# Mutating a nanobody against a DJ-1/PfpI family protein

The target is a DJ-1/PfpI family protein from Paenibacillus odorifer: MRKEVLMFLSNGYADWESGYISAELNKPESEYKVSTVALTSDNVKSMGGFTVVPDYTIDSLPAQYEMLILIGGTGWKDNSAITPVIEKCLQESVPIAAICDATTFFG

The starting binder is a nanobody, numbered sequentially along its chain: QVQLVESGGGLVQAGGSLRLSCTASGYPIINLLVAWYRQAPGKERELVAAILPNGFILYADSVKGRFTISRDNTKNTVSLQMDSLKPEDTAVYYCNANVFDLRRPRVGSFWGQGTQVTVSS

Structure prediction before any mutation:
């Protein structure tokens, strides 16, 4: 059973961060699979113009997952609704990483 | 590699104040989710406060209204101002940040060495 990694995406998310991570972790030989999470079931548009249908919403997360990855982007500042998920991860020692390259956003 | 260094712990009487600092090297603190945890002898480590890259702040219920987390990006430092200290706040305080290493796709978890806070009655 592959270990599930949740990748949080919001409108304007950075394709190069999410694309690299998901491609590496979703390789056939990997222990992991990547699923996407969004605030709602609405489609999410990337900075590069791709449209993603999220696998989960913050209200429909699986019972267990290996880690939560927060992908940066132009819409990141307005994502306060994920706060309860972040708090639960911090309290339960589920690894969280925030991915943000400041040089990428200051163009 | 990211390194985190805590400072500011010490002995203080109940009702007093202390200010803890967590200084990062090797990564911009503005891009980190930084969390303070504490662990008292014989107890499990518990979350105290966290600050997200977007500036959003979380506090444990036990410290709300008494503790304030803040970030100074020019000093690459996250601070925890602890006011109205109680004996039950006695613990070793740790700062933590996790970084996803894009070159070796994995989460690296980084912890400071811990700083002792002792609140006497």
């Amino acid at each position: 059973m592959r270990k599930e990694v949740l990748m949080f995406l919001s409108n304007g998310y950075a394709d190069w961060e999410s694309g690299y991570i998901s491609a590496e972790l979703n390789k056939p030989e990997s222990e992991y699979k990547v699923s996407t999470v969004a605030l709602t079931s609405d489609n999410v548009k990337s900075m590069g113009g791709f449209t993603v249908v999220p696998d989960y919403t913050i209200d429909s997360l699986p019972a267990q997952y290996e880690m939560l990855i927060l992908i940066g982007g132009t819409g990141w500042k307005d994502n306060s609704a994920i706060t309860p998920v972040i708090e639960k991860c911090l309290q339960e020692s589920v690894p969280i990483a925030a991915i943000c390259d400041a040089t990428t956003f200051f163009g | 590699q990211v390194q985190l260094v805590e400072s500011g712990g010490g002995l203080v009487q109940a009702g007093g104040s202390l200010r803890l600092s967590c200084t990062a090297s090797g990564y911009p603190i503005i891009n980190l989710l930084v969390a303070w945890y504490r662990q008292a002898p014989g107890k499990e480590r518990e979350l105290v406060a966290a600050i997200l890259p977007n500036g959003f702040i979380l506090y444990a219920d036990s410290v709300k209204g008494r503790f304030t987390i803040s970030r100074d990006n020019t000093k690459n430092t996250v601070s925890l101002q602890m006011d109205s200290l109680k004996p039950e706040d006695t613990a070793v305080y740790y700062c933590n940040a996790n970084v996803f290493d894009l070159r070796r796709p994995r989460v690296g978890s980084f912890w400071g060495q811990g700083t002792q806070v002792t609140v006497s009655s």

All structures and binding outcomes here are computed predictions, and none comes from an experiment.

Design 1. The binder's Leu58 to Tyr and Asn98 to Leu go in together. Leu58, in CDR2, rests on the target's helical Thr83, Ile86 and Glu87, while Asn98, in CDR3, hydrogen-bonds to the backbone of target Ile96. Predicted engagement with the target fades sharply, and no reliable pose emerges. Leucine's side chain cannot make that bond, and tyrosine may crowd the helix, so either could be responsible.

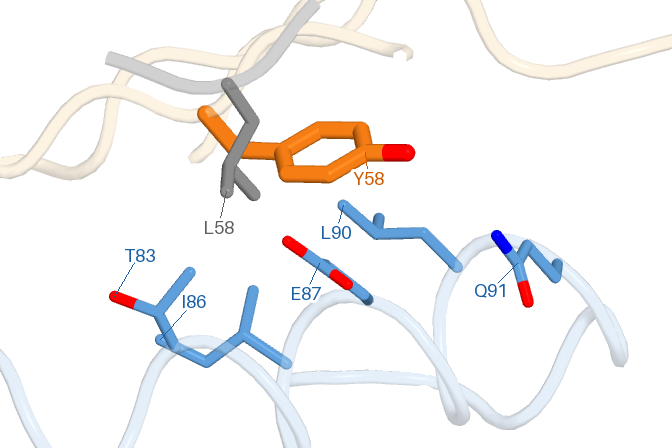
Leu58 to Tyr beside target Thr83, Ile86, Glu87, Leu90 and Gln91, with the old side chain gray, the new one orange and target residues blue. In every panel, a dashed line is a polar contact in that particular model; the text goes by what most predictions agree on, which may be fewer bonds.

Design 2. The same binder positions change again, Leu58 to Ala and Asn98 to His, along with Arg104 to Pro at a CDR3 site with no lasting contact. The modelled binder becomes less sticky. His98 keeps the bond to target Ile96 and Pro104 stays out of contact, but Ala58 only grazes target Thr83. Alanine may be too short to cover the helix.

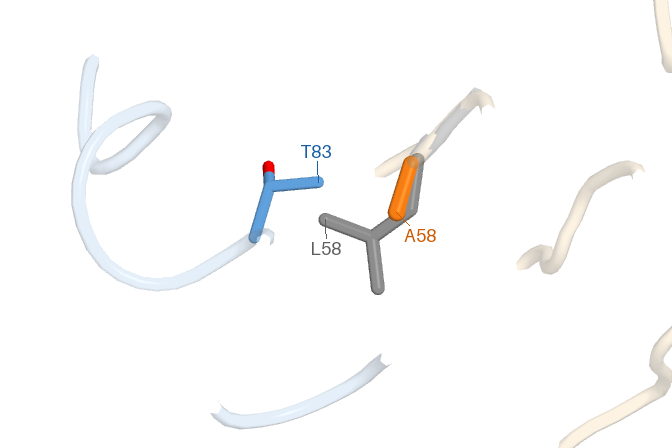
Leu58 to Ala near target Thr83, with the old binder overlaid on the new pose.

Design 3. Pro53 to Leu replaces a CDR2 residue lying against target Ala98, and Asn98 to Leu again replaces the binder's link to target Ile96. The predicted call is much worse. The binder finds no convincing placement. The mutation shared with design 1 makes Leu98 a suspect, though losing proline's rigidity could also matter.

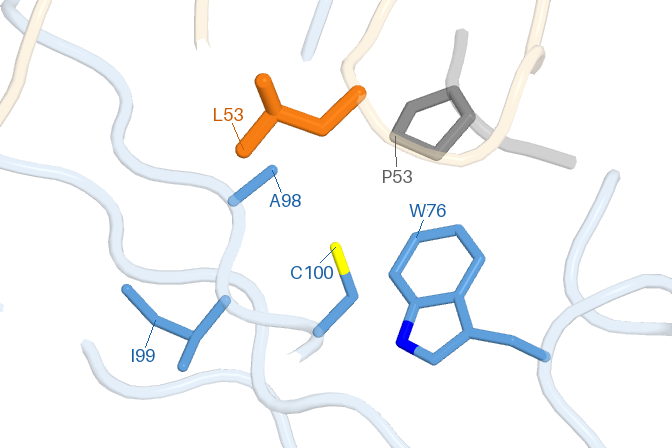
Pro53 to Leu among target Trp76, Ala98, Ile99 and Cys100.

Design 4. In CDR1, Leu33 to Arg and Ala35 to Thr alter residues that sit against target Ile96 and brush target Leu90, respectively. Given this pair, the model expects greatly diminished binding. It cannot settle on a pose. Burying a charge against these greasy side chains is plausibly costly, although the threonine is not tested separately.

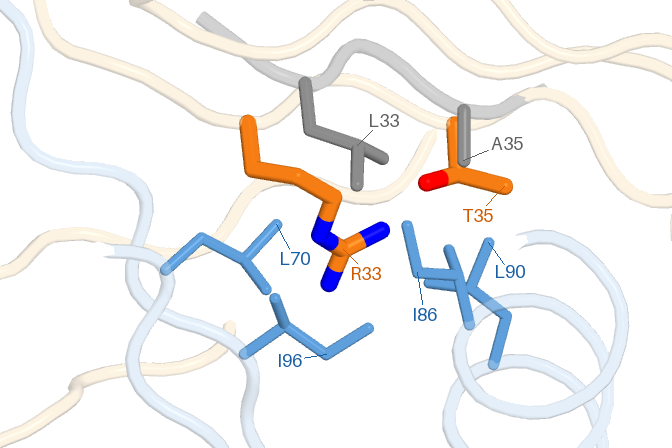
Leu33 to Arg and Ala35 to Thr near target Leu70, Ile86, Leu90 and Ile96.

Design 5. The binder takes Phe56 to Thr, Asn98 to Val and Val99 to Tyr. Phe56 in CDR2 leans on target Ser80, Asn98 bonds to target Ile96, and Val99 has no consistent partner. The running best, still the starting sequence, is predicted to remain by far the better binder. With no dependable pose the cause is unclear, but once more a nonpolar residue occupies position 98.

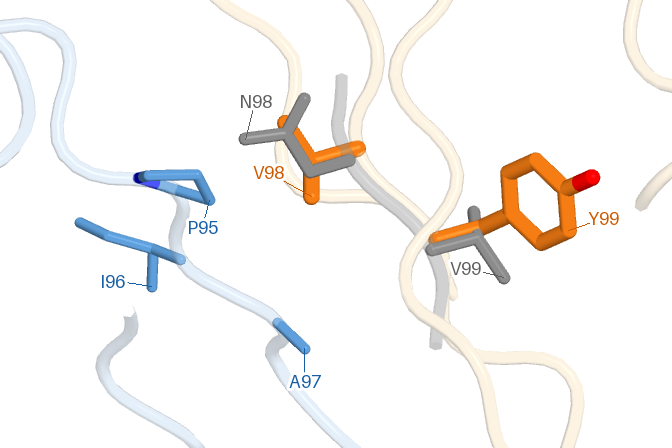
Asn98 to Val and Val99 to Tyr beside target Pro95, Ile96 and Ala97.

Design 6. Tyr59 to Val changes a CDR2 residue that skims target Glu87. In CDR3, Phe100 to Thr removes a ring lying on target Ile21, Ile69 and Ile99, and Leu102 to Pro replaces a residue that meets target Tyr20 and Ile21 and bonds to Tyr20 through its backbone. Predicted potency is about unchanged, so the running best stays. The pose shifts and Val59 loses contact. Thr100 bonds to the target's Ile96 backbone and touches Ala97, while Pro102 meets target Ile21, Ala97 and Phe105. These gains may offset what is lost, including contacts with target Glu24 and Met67.

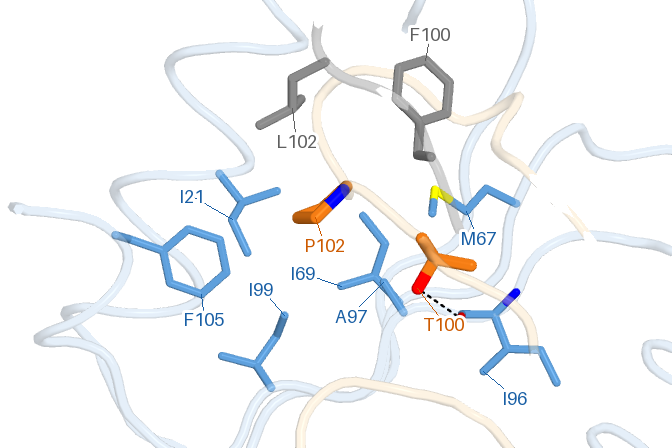
Leu102 to Pro and Phe100 to Thr near target Ile21, Ile96, Ala97 and Ile99, with the old binder overlaid on the new pose.

Design 7. The mutations are Asn31 to Arg in CDR1, and Pro105 to Leu and Ser109 to Glu in CDR3. Asn31 grazes target Ala98 and Ala102, Pro105 rests on target Glu24, and Ser109 makes no regular contact. Predicted engagement intensifies greatly, and all three are carried into a new running best. Leu105 spreads across the target helix at Ile21, Glu24 and Leu25, whereas Arg31 only brushes target Thr104 and Glu109 stays clear. Binder Phe56 also picks up target Trp76. Leucine's added hydrophobic coverage is the likeliest explanation, though it is not isolated.

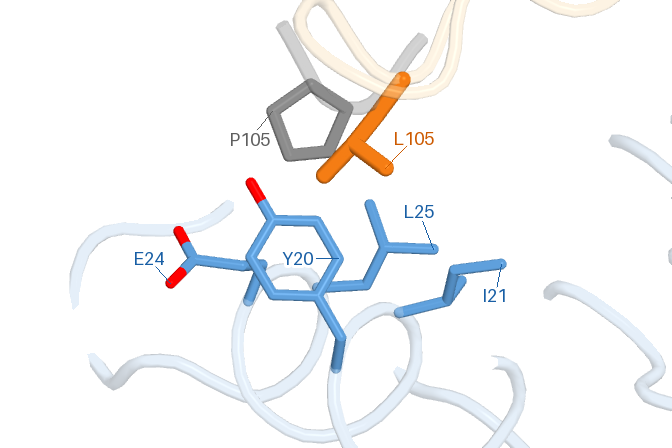
Pro105 to Leu against target Tyr20, Ile21, Glu24 and Leu25.

Design 8. Next come Phe56 to Arg, Phe100 to Met and Val107 to Thr. Phe56 now covers target Trp76, Asn79 and Ser80, Phe100 covers target Ile21, Ala97 and Ile99, and Val107 in CDR3 meets target Pro95 and Ala97. The binder is predicted to be far less sticky. No trustworthy pose forms, perhaps because two packed rings disappear while polar groups arrive at nonpolar contacts.

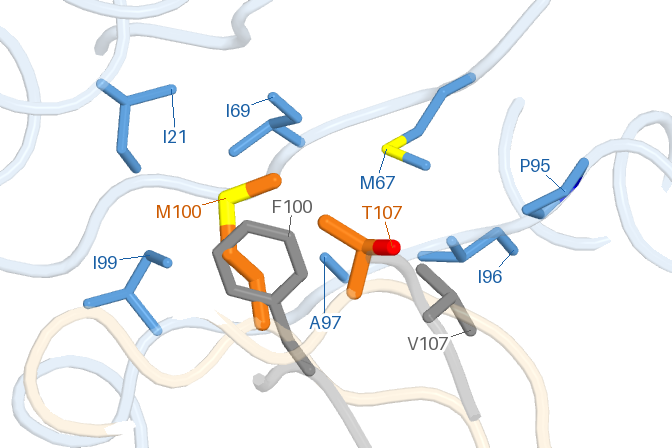
Phe100 to Met and Val107 to Thr near target Ile21, Pro95, Ala97 and Ile99.

Design 9. Phe56 to Ile, Leu105 to Phe and Val107 to Ile keep the binder hydrophobic where it meets target Trp76, the Ile21 helix and Pro95, respectively. The computed call is worse. In a shifted pose, Ile107 holds valine's contacts, but Ile56 retains only target Ser80, and binder Phe105 trades target Ile21 and Leu25 for Tyr20. Shape seems to matter as well as greasiness.

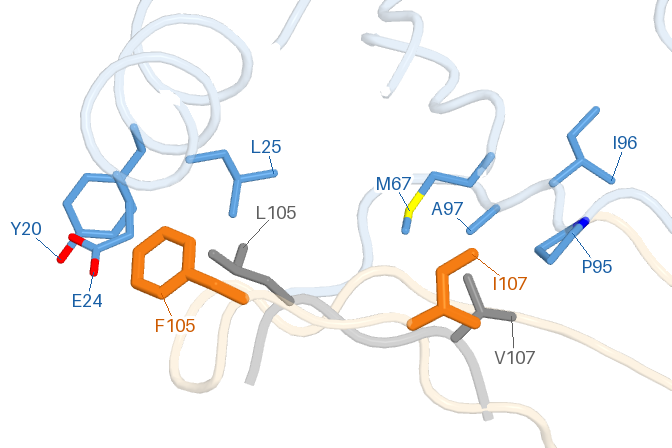
Leu105 to Phe and Val107 to Ile near target Tyr20, Glu24, Leu25, Pro95 and Ala97.

Design 10. Tyr59 to Lys is made alone, at a binder position that only skims target Glu87. The model expects much weaker binding. Lys59 still just grazes Glu87, but the pose moves, and binder Leu47, Phe56 and Leu58 lose target Glu87, Trp76 and Leu90, respectively. The local contacts do not explain this, especially as design 6 tolerates losing the tyrosine.

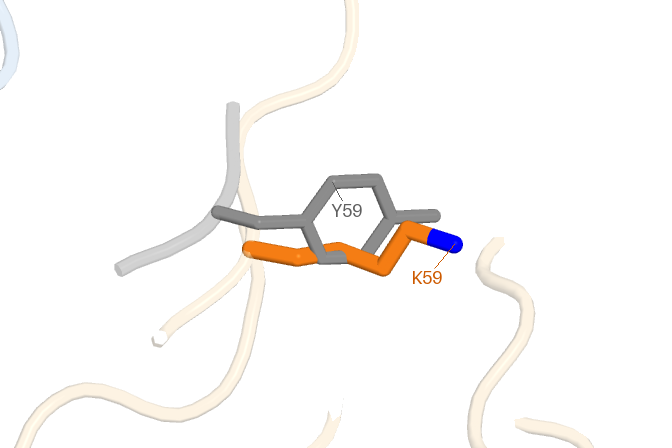
Tyr59 to Lys, with no target residue near enough to draw.

Design 11. Leu58 to Phe alters the binder's contact with target Ile86 and Leu90, while Phe100 to Leu and Val107 to Pro alter neighboring contacts around target Ala97. The running best is expected to stay far ahead. The variant has no credible pose. A ring at 58 may crowd the helix, as suspected in design 1, but either CDR3 mutation could be enough.

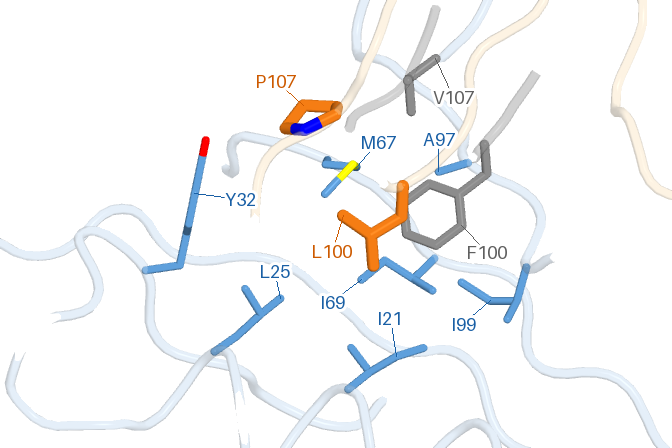
Phe100 to Leu and Val107 to Pro near target Ile21, Met67, Ala97 and Ile99.

Design 12. Asn54 to Ile and Leu58 to Val both fall in CDR2, where Asn54 touches target Trp76 and Leu58 lies on target Ile86 and Leu90. The pair raises predicted potency and joins the running best. Ile54 stays on Trp76, Val58 sits on target Thr83, Ile86 and Glu87, and binder Phe56 gains target Ile82. Isoleucine probably suits the tryptophan ring better than an amide does, and compact valine may let the loop settle, but their shares cannot be separated.

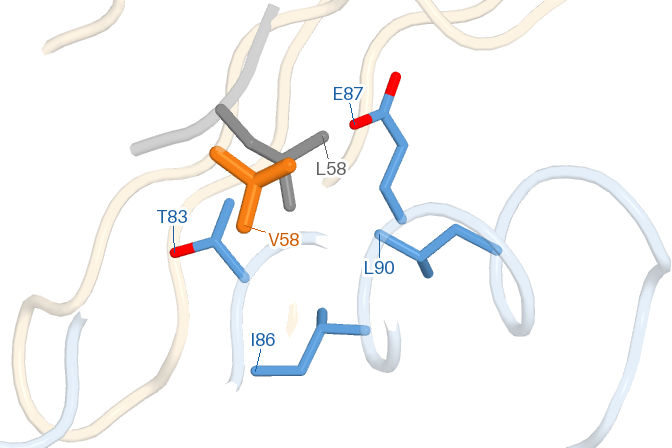
Leu58 to Val against target Thr83, Ile86, Glu87 and Leu90.

Design 13. CDR2 takes Ile54 to Leu, Phe56 to Trp and Tyr59 to Arg. Ile54 touches target Trp76, Phe56 spans target Trp76, Asn79, Ser80, Ile82 and Ile86, and Tyr59 brushes target Glu87. Predicted engagement holds roughly steady, and none is kept. Leu54 and Arg59 match their predecessors' contacts, while Trp56 keeps only Ser80. New packing elsewhere, such as binder Leu52 on target Ile86, may compensate. Arginine's tolerance here suggests that charge alone does not explain design 10.

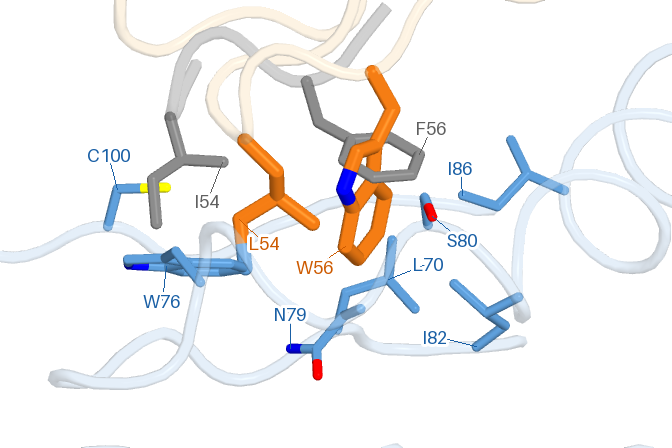
Phe56 to Trp and Ile54 to Leu near target Trp76, Asn79, Ser80, Ile82 and Ile86.

Design 14. Leu33 to Phe and Leu105 to Phe enlarge binder residues that rest on target Leu90 and Ile96, and on target Glu24 and Leu25, respectively. Modelled stickiness drops steeply. No reliable pose is found, possibly because one or both sites cannot accommodate a rigid ring.

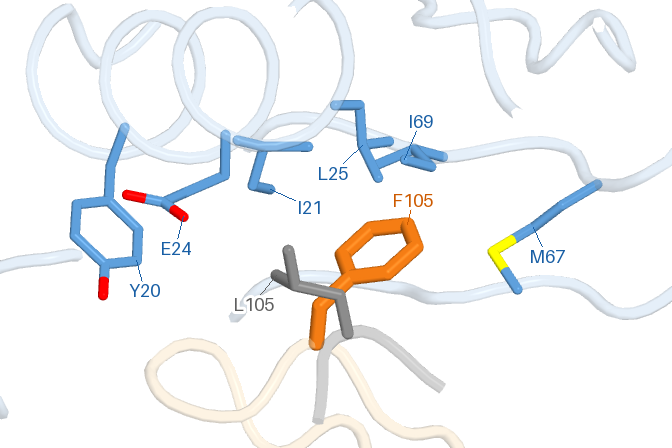
Leu105 to Phe near target Tyr20, Ile21, Glu24 and Leu25.

Design 15. Phe100 to Leu is now made alone, where the binder's ring lies on target Ile21, Ala97 and Ile99. The predicted call is far worse. Leu100 touches the same residues, so the contacts offer no explanation. Leucine may fill the space less fully, without the substitute hydrogen bond that threonine finds in design 6.

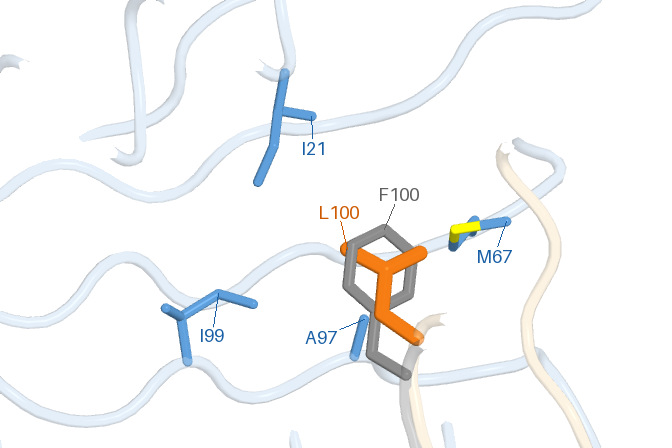
Phe100 to Leu among target Ile21, Met67, Ala97 and Ile99.

Design 16. Asn98 to Gln lengthens a binder side chain that, in the running best, no longer holds a steady target contact. The model expects improved binding, and the mutation is kept. Gln98 restores the hydrogen bond to the target's Ile96 backbone, probably because its extra methylene brings the amide back within reach.

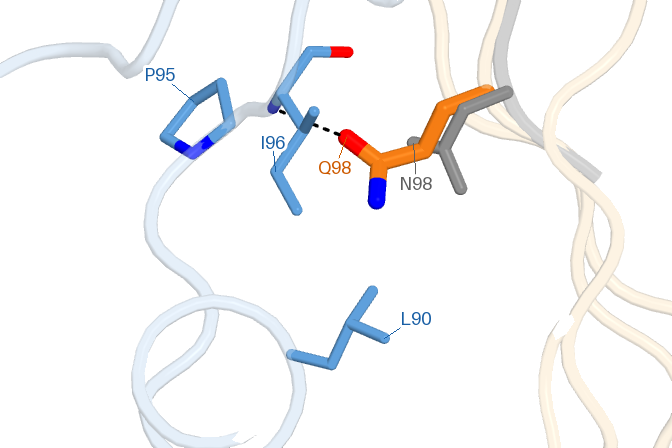
Asn98 to Gln beside target Leu90, Pro95 and Ile96.

Design 16 is the overall best, with a confidently modelled interface and far better predicted binding than the start. It carries Asn31 to Arg, Asn54 to Ile, Leu58 to Val, Asn98 to Gln, Pro105 to Leu and Ser109 to Glu.

Its sequence is: QVQLVESGGGLVQAGGSLRLSCTASGYPIIRLLVAWYRQAPGKERELVAAILPIGFIVYADSVKGRFTISRDNTKNTVSLQMDSLKPEDTAVYYCNAQVFDLRRLRVGEFWGQGTQVTVSS

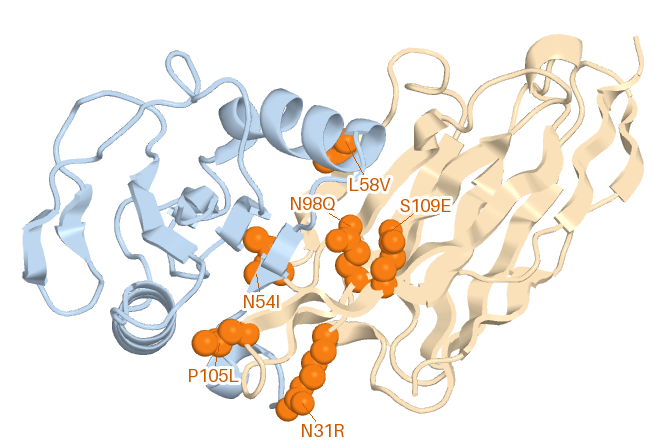
The final complex, with the target pale blue, the binder pale orange and the mutated side chains as orange spheres.

Against this target, the predictions favor closely fitted hydrophobic side chains around a few backbone hydrogen bonds. In CDR2, that means proline at 53 against target Ala98 and Cys100, an aliphatic residue at 54 on target Trp76, phenylalanine at 56 reaching from Trp76 to Ile86, and valine at 58 on the helix. Binder Leu33 covers target Leu90 and Ile96, while framework Tyr37 and Leu47 hold the helix end at target Leu90 and Gln91.

In CDR3, they favor glutamine at 98 to reach the target's Ile96 backbone and phenylalanine at 100 over target Ile21, Ala97 and Ile99. These are the preferences best supported by single mutations. Leucines at 102 and 105 cover the target helix from Tyr20 to Leu25, and Val107 meets target Met67, Pro95 and Ala97.

The predictions argue directly against leucine at binder position 100 and lysine at 59. More tentatively, since these appear only in combinations, they disfavor nonpolar residues at 98, rings at 33, 58 and 105, and arginine at 33 or 56.